Student: The residue that catches my eye on this target, the UPF0201 protein ENN54_02605 from Candidatus Thermoplasmatota, is a loop glutamate right beside a proline. A nanobody is modelled against it.

The target sequence is MEVSISAPVSATEDPERVKSAICNLFPEAAVQAHPDRLEASAHSLDMFRELLKKQQIRDTARQVLRHARRDHHLAFALNKQAAYAGAVNFAVVGHPLGVIQVTVEAEDPEALIDWLTEI

The starting nanobody is QVQLQESGGGLVQSGGSLRLSCAASRNISSFQAMGWYRQAPGNQRELVASITRIGIILYVDSVKGRFTISRDIAENTVYLQMNSLNPEDTAVYYCKGIGWEGWTQNVYWGKGTQVTVSS

Structure prediction before any mutation:
């Protein structure tokens, strides 16, 4: 499983806070800074799954992820402010400061969704 | 440079308890995550428990309800309380830390402590 994470860093944002937002949800991710964004990679969603469970949002996550599923990947967006506070909140496109974009490469995305959202 | 030193391992009868300690040479409040891993002979090293900077905890299913991870930031120490031990818990237990020095991610491992559970 390959997890790719990207988040823009605007001129008015603190890149350290954007890094903290990513690492709060993906604590083992390797993060690289670029002039206008952070990129990160991880190989596990274990902590993300635990956050969905603890926040009791697995039903909502299932609905969002099923609409985001493609043949060999999932692509979804997370709210930066919620992530900085250590919470998962699925974001909509068009947020002024952008979103945390997540792409997960998987051989069986449907099985991955079931695993992530299993009670 | 960060050094991690485990202690508290030993021989215990089935059903017994042990408390492992991992003392860090630097402030653990800055670690993105810390955790315990274990390795039995002939097996790969596996996660046992992890705790993140913001206090989110993950356990592997086989230890849930029996093991408790905690930390004491003032003492720069992470603990693993292991209750209801069984022979399948026999392994070398390693402390792991993930920290940042600026924008460079570092992964630190302790040297390990042996836990042996007799039947």
């Amino acid at each position: 499983m390959e997890v790719s994470i990207s988040a823009p860093v605007s001129a008015t944002e603190d890149p350290e806070r954007v890094k903290s937002a990513i690492c709060n949800l993906f604590p083992e991710a390797a993060v690289q800074a670029h002039p206008d964004r952070l990129e990160a990679s991880a190989h596990s969603l274990d902590m993300f799954r635990e956050l969905l469970k603890k926040q009791q949002i697995r039903d909502t996550a299932r609905q969002v992820l099923r609409h985001a599923r493609r043949d060999h990947h999932l692509a979804f967006a997370l709210n930066k402010q919620a992530a900085y506070a250590g919470a998962v909140n699925f974001a909509v496109v068009g947020h002024p400061l952008g979103v945390i974009q997540v792409t997960v490469e998987a051989e069986d995305p449907e099985a991955l969704i079931d695993w992530l959202t299993e009670i | 440079q960060v050094q991690l030193q485990e202690s508290g391992g030993g021989l215990v009868q089935s059903g017994g308890s042990l408390r492992l300690s991992c003392a860090a040479s630097r402030n653990i409040s800055s670690f993105q995550a810390m955790g315990w891993y274990r390795q039995a002979p002939g097996n790969q090293r596996e996660l046992v428990a992890s705790i993140t900077r913001i206090g989110i905890i993950l356990y592997v299913d086989s230890v849930k309800g029996r093991f408790t991870i905690s930390r004491d930031i003032a003492e720069n120490t992470v603990y693993l309380q292991m209750n209801s031990l069984n022979p399948e818990d026999t392994a070398v237990y390693y402390c792991k830390g993930i920290g940042w020095e600026g924008w460079t991610q570092n992964v630190y491992w302790g040297k390990g402590t042996q836990v042996t559970v007799s039947s």

Tutor: That is the target's Glu28, next to Pro27, with helices nearby carrying Asn24 and Met47. Numbering runs sequentially along each chain, without an antibody scheme. All structures and outcomes here come from computation, not measurement. Each variant is compared with the template, the best design so far.

Student: Take Gln32→Pro with Ile98→Arg in the binder. Gln32 in CDR1 lies against the target's Cys23 and Pro27, and Ile98 in CDR3 against Glu28. Is the variant stronger or weaker?

Tutor: Weaker, by prediction. Both new residues keep those partners, but Arg98 forms no salt bridge, and the binder's Tyr37 loses its hydrogen bond to Glu28. Either substitution might disturb the fit around this loop.

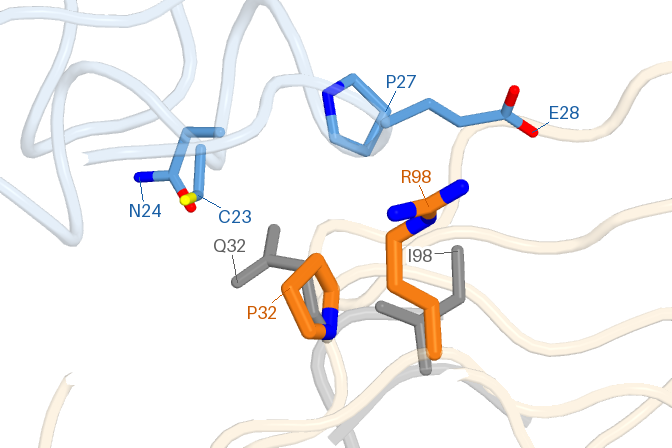
Gln32→Pro and Ile98→Arg near the target's Cys23, Pro27 and Glu28, with old side chains gray, new ones orange and target residues blue. Here and below, any dashes link polar atoms that lie close in one sampled model; the discussion ignores those that don't recur across predictions.

Student: What is your verdict on Ile56→Phe with Trp103→Asp? Ile56 in CDR2 touches the target's Met47 and Leu51, while Trp103 in CDR3 covers its Pro15, Glu16, Lys19, Ala33 and Leu38.

Tutor: A large predicted hindrance. Phe56 additionally reaches the target's Gly86. Asp103 pairs with Lys19 but sits near the like-charged Glu16 and gives up most of the tryptophan's packing. That is the likelier culprit, though the substitutions came together.

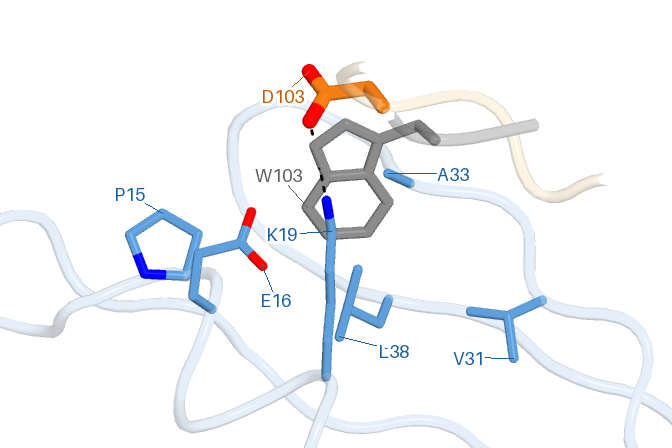
Trp103→Asp among the target's Pro15, Glu16, Lys19, Ala33 and Leu38.

Student: Leu58 in CDR2 rests on the target's Asp46, Met47 and Glu50. Would Leu58→Ser mature affinity?

Tutor: No, predicted affinity drops sharply, and the nanobody can't be placed reliably. Serine is probably too small and polar to cover that helix surface.

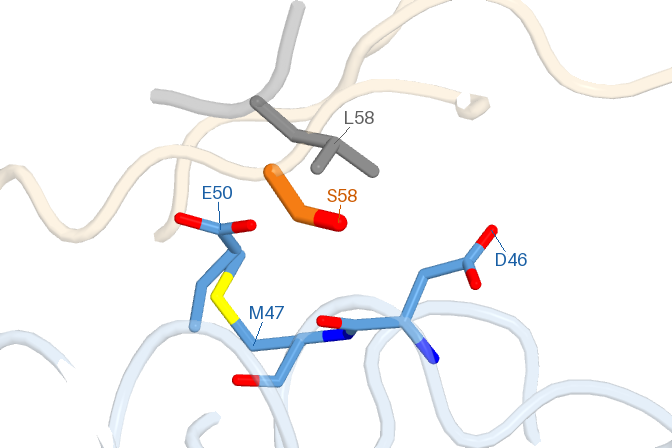
Leu58→Ser beside the target's Asp46, Met47 and Glu50.

Student: How about Arg53→Ser with Ile98→Arg? Arg53 in CDR2 only grazes the target's Ser20, and Ile98 leans on Glu28. Stronger or weaker?

Tutor: Much weaker in the prediction, with no trustworthy pose. Both variants carrying Arg98 fare poorly, so an opposite charge near Glu28 is no guarantee, but neither isolates it.

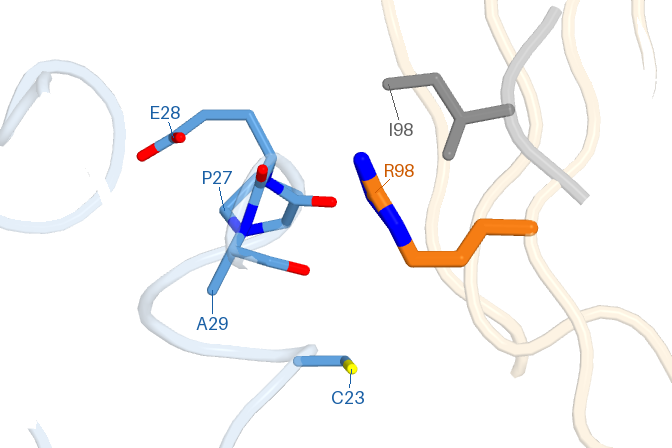
Ile98→Arg near the target's Pro27, Glu28 and Ala29.

Student: The binder's Ala33, in CDR1, hardly reaches the target's Pro27. Is Ala33→Leu a help or a hindrance?

Tutor: A predicted help, and it enters the template. Leu33 lies against both Pro27 and Glu28. It likely fills space that alanine leaves empty, meeting the proline ring and the glutamate's nonpolar stem.

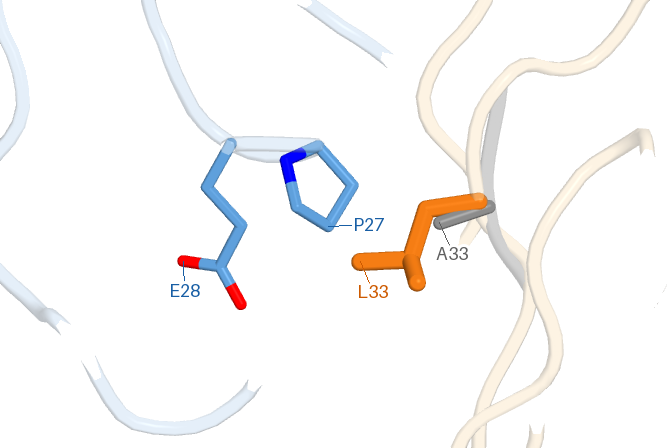
Ala33→Leu beside the target's Pro27 and Glu28.

Student: Would Gln32→Glu with Ile54→Val mature affinity? Gln32 touches the target's Cys23 and Pro27, now hydrogen bonding to the latter's backbone. Ile54 in CDR2 sits on its Asn24.

Tutor: No, computed affinity erodes badly and the binding pose becomes uncertain. Glutamate lacks glutamine's hydrogen bond donor, and valine shortens the reach toward Asn24. Either could matter.

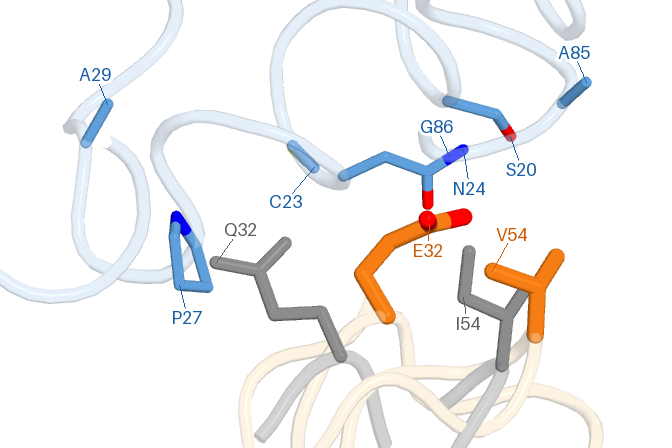
Gln32→Glu and Ile54→Val near the target's Cys23, Asn24 and Pro27.

Student: Does Leu58→Phe, at the binder position touching the target's Asp46, Met47 and Glu50, give a stronger binder or a weaker one?

Tutor: A far weaker one, as modelled. Phe58 retains only Asp46. Since serine also does badly, this spot seems to need leucine's size and shape, beyond mere hydrophobicity.

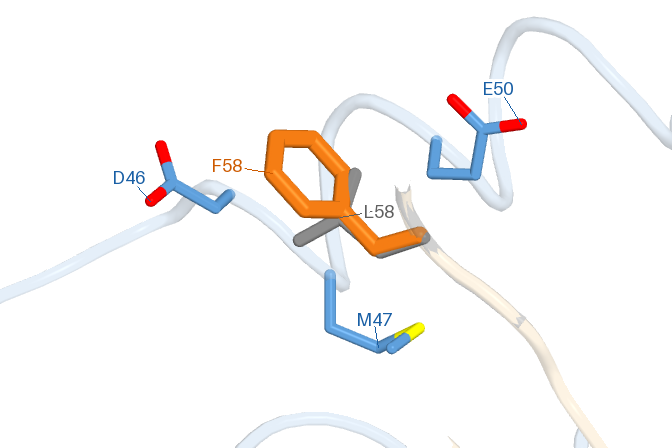
Leu58→Phe beside the target's Asp46, Met47 and Glu50.

Student: And your verdict on Ile54→Val alone, against the target's Asn24?

Tutor: A major hindrance to predicted binding. Val54 still touches Asn24, so the contacts don't explain it, though the missing methyl group may loosen a close fit. This substitution could account for the earlier result with Glu32 by itself.

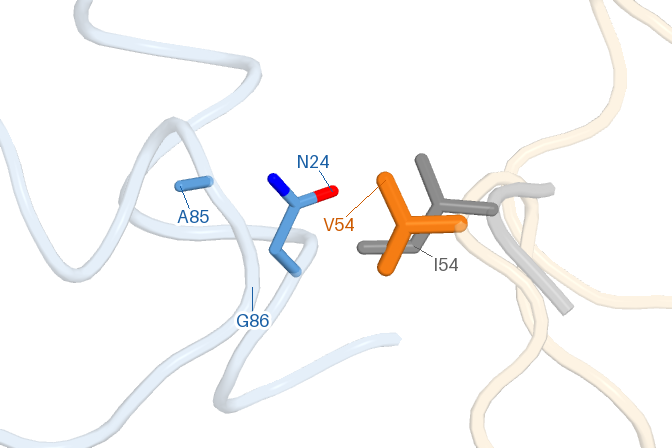
Ile54→Val near the target's Asn24, Ala85 and Gly86.

Student: In CDR2, Arg53 brushes the target's Ser20 and Asn24, and Ile57 brushes its Glu50 and Lys54. Would Arg53→Leu with Ile57→Leu mature affinity?

Tutor: No, it lowers expected affinity. Leu53 has no lasting partner, Leu57 only skims Met47 and Glu50, and the binder's Lys96 loses its salt bridge to Glu28. Lightly engaged residues may still help position their neighbors.

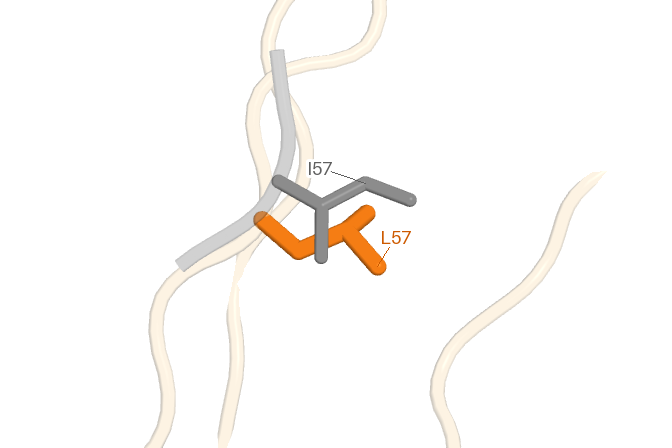
Ile57→Leu, with no target residue close enough to be drawn.

Student: In CDR3, Gly99 makes no consistent contact, and Gln105 hydrogen bonds to the backbone of the target's Ala29. Is Gly99→Leu with Gln105→Lys stronger or weaker?

Tutor: Stronger, the prediction says, and both join the template. Lys105 bonds to the backbone of Glu28 instead, while Leu99 still has no regular partner. Lysine may suit this acidic neighborhood, or leucine may restrain the loop; the credit can't be divided.

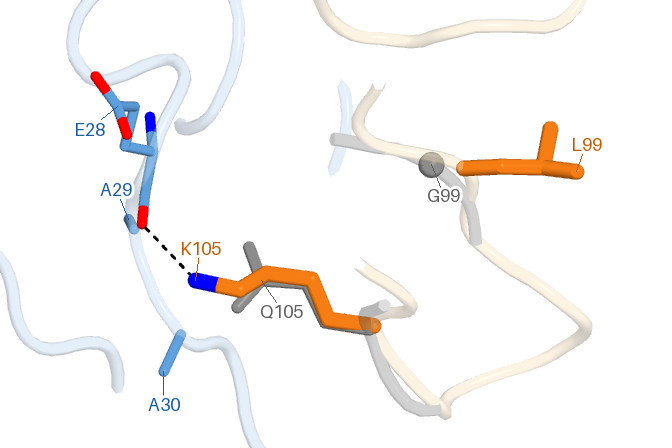
Gln105→Lys and Gly99→Leu near the target's Glu28, Ala29 and Ala30.

Student: Do Leu33→Lys and Ile54→His help or hinder? Leu33 covers the target's Pro27 and Glu28, and Ile54 its Asn24.

Tutor: They are predicted to hinder greatly, leaving no dependable pose. Both put polar groups where aliphatic side chains fit, which plausibly spoils the packing.

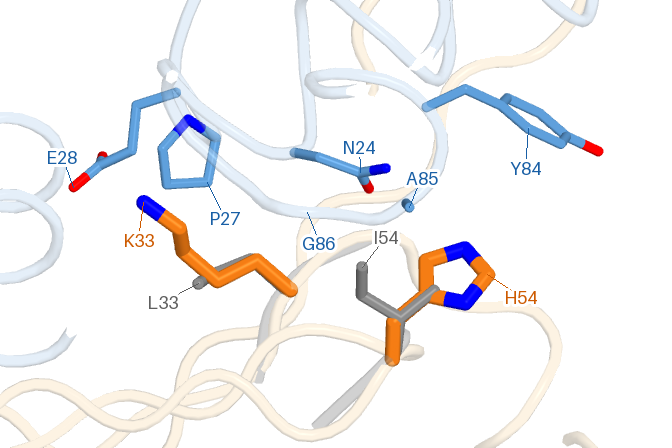
Ile54→His and Leu33→Lys, laid onto the earlier design's pose, near the target's Asn24, Pro27 and Glu28.

Student: Ser50 in CDR2 just reaches the target's Met47, and the backbone of Gly102 in CDR3 hydrogen bonds to its Lys19. Would Ser50→Gly with Gly102→Leu mature affinity?

Tutor: No, modelled affinity falls steeply, and no convincing complex emerges. Glycine at 102 may allow a turn that leucine strains, beside the binder's Trp103. Ser50→Gly could also contribute.

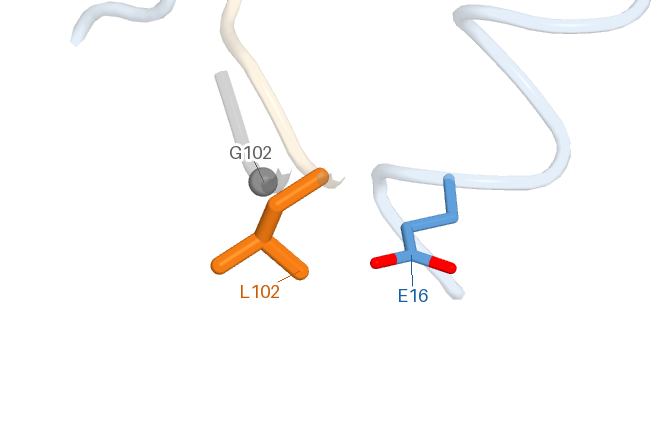
Gly102→Leu near the target's Glu16.

Student: Ile54's partner, the target's Asn24, is polar. Is Ile54→Ser stronger or weaker?

Tutor: Far weaker, by prediction. Ser54 has no stable contact, and the binder's Ile56 slips off the target's Gly86. Like valine, serine probably leaves space unfilled; matching polarity is of little use without reach.

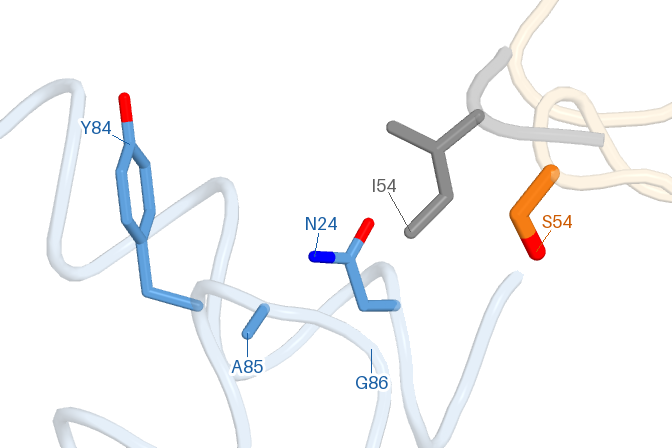
Ile54→Ser near the target's Asn24, Tyr84, Ala85 and Gly86.

Student: What is your verdict on Ile56→Val? In this template, Ile56 meets the target's Met47, Leu51 and Gly86.

Tutor: Neither help nor hindrance; predicted binding is about the same, so Ile56 stays. Val56 loses Gly86 but keeps Met47 and Leu51, while nearby contacts rearrange. Preserving that hydrophobic pair may be why the trim is tolerated here, unlike at 54.

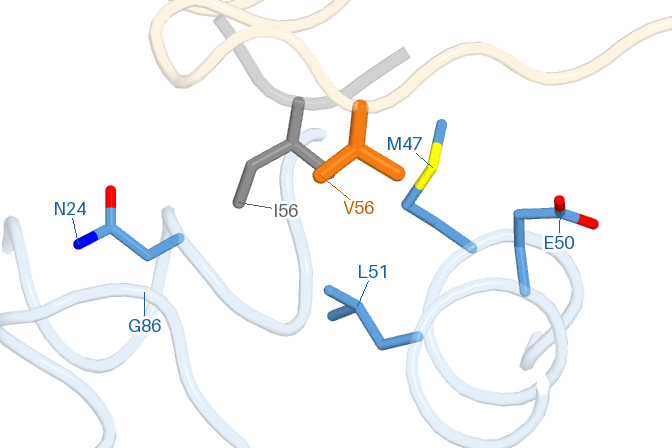
Ile56→Val beside the target's Met47, Leu51 and Gly86.

Student: Would Gln32→Leu with Lys105→Ile mature affinity? Gln32 now touches the target's Cys23 and hydrogen bonds to its backbone, while Lys105 bonds to the backbone of Glu28.

Tutor: No, expected affinity is much lower, and the nanobody's placement is doubtful. Neither new side chain can donate a hydrogen bond, which may leave target backbone groups unsatisfied.

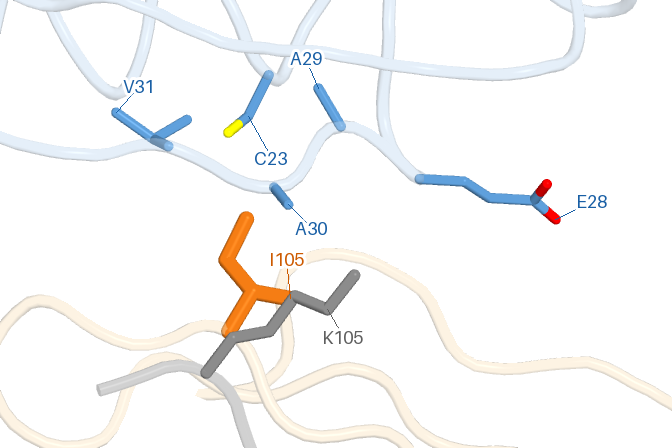
Lys105→Ile near the target's Glu28, Ala29 and Ala30.

Student: Consider Leu33→Ile, against the target's Pro27 and Glu28, with Ile54→Pro, against its Asn24. Stronger or weaker?

Tutor: Much weaker as computed, without a credible pose. Proline removes isoleucine's reach and may bend CDR2. Given the other results at 54, this says little about Ile33 itself.

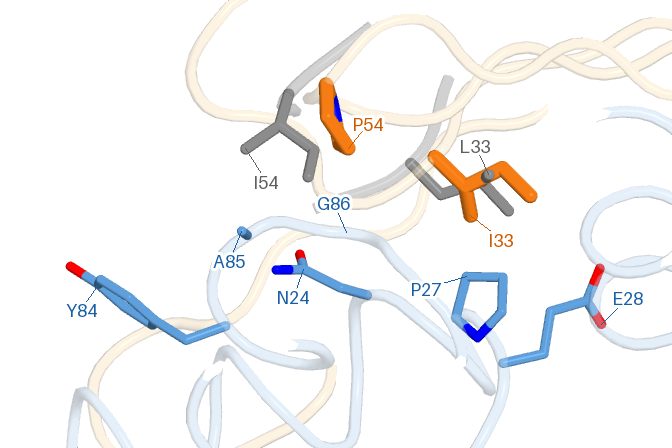
Ile54→Pro and Leu33→Ile near the target's Asn24, Pro27 and Glu28.

Student: Arg53 now hydrogen bonds to the target's Ser20, and Lys105 to the backbone of its Glu28. Do Arg53→His and Lys105→Val help or hinder?

Tutor: They hinder predicted binding severely, and the arrangement of the complex is unclear. Histidine is shorter than arginine, and valine's side chain cannot hydrogen bond, so both links may be lost.

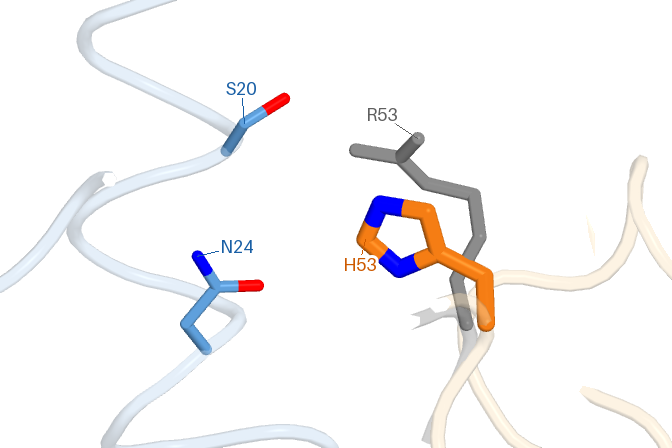
Arg53→His, laid onto the earlier design's pose, near the target's Ser20 and Asn24.

Student: Lys96 in CDR3 forms a salt bridge with the target's Glu28. Would Lys96→Asn mature affinity?

Tutor: No, it erodes predicted affinity. Asn96 finds no consistent partner, and the binder's Tyr37 also loses its bond to Glu28. A short, neutral side chain apparently can't replace the charge pairing.

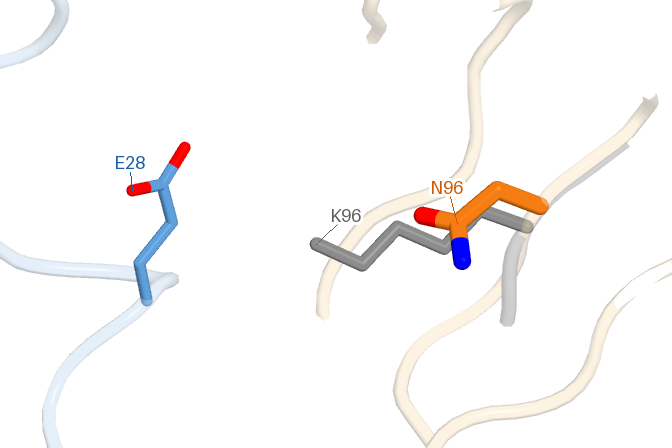
Lys96→Asn near the target's Glu28.

Student: Is Ile56→Phe with Lys96→Arg stronger or weaker? Ile56 contacts the target's Met47, Leu51 and Gly86, and Lys96 pairs with its Glu28.

Tutor: Stronger in the prediction, and both are kept. Phe56 has the same partners, Arg96 preserves the salt bridge, and the binder's Trp100 gains the target's Ala30, though a few other contacts lapse. The ring may fill the patch better, or arginine may grip the carboxylate better; neither is isolated. This also supports suspecting Asp103 in the earlier Phe56 variant.

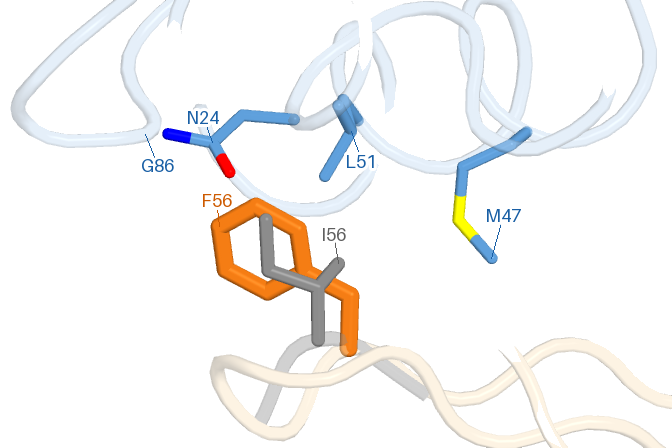
Ile56→Phe near the target's Met47, Leu51 and Gly86.

Student: Which design is best overall?

Tutor: This one, carrying Ala33→Leu, Ile56→Phe, Lys96→Arg, Gly99→Leu and Gln105→Lys. It is predicted to bind far better than the start, with a confidently modelled interface.

Its sequence is QVQLQESGGGLVQSGGSLRLSCAASRNISSFQLMGWYRQAPGNQRELVASITRIGFILYVDSVKGRFTISRDIAENTVYLQMNSLNPEDTAVYYCRGILWEGWTKNVYWGKGTQVTVSS

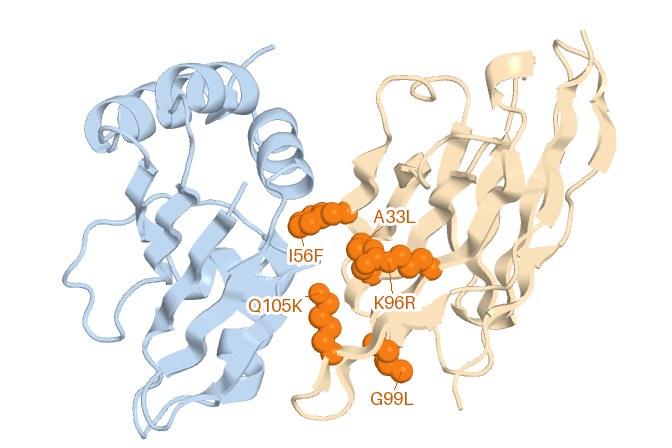
The whole final complex, target pale blue and binder pale orange, with side chains that differ from the start as orange spheres.

Student: So what does this target want from a binder?

Tutor: Around the target's Pro27 and Glu28, the predictions favor leucine at binder position 33, a long positive side chain at 96, and hydrogen bond donors such as Tyr37 and Lys105. Along the helices they favor isoleucine at 54 against Asn24, leucine at 58 against Asp46 and Glu50, and a hydrophobic residue at 56, where size is more negotiable, against Met47 and Leu51. Trp100 and Trp103 supply broad packing around the target's Lys19.

The clearest things to avoid are shrinking 54, putting serine or phenylalanine at 58, and trading the charge at 96 for asparagine. On the weaker evidence of paired substitutions, the predictions also favor keeping Gln32, Arg53, Ile98, Gly102 and Trp103, and avoiding aliphatic side chains at 105.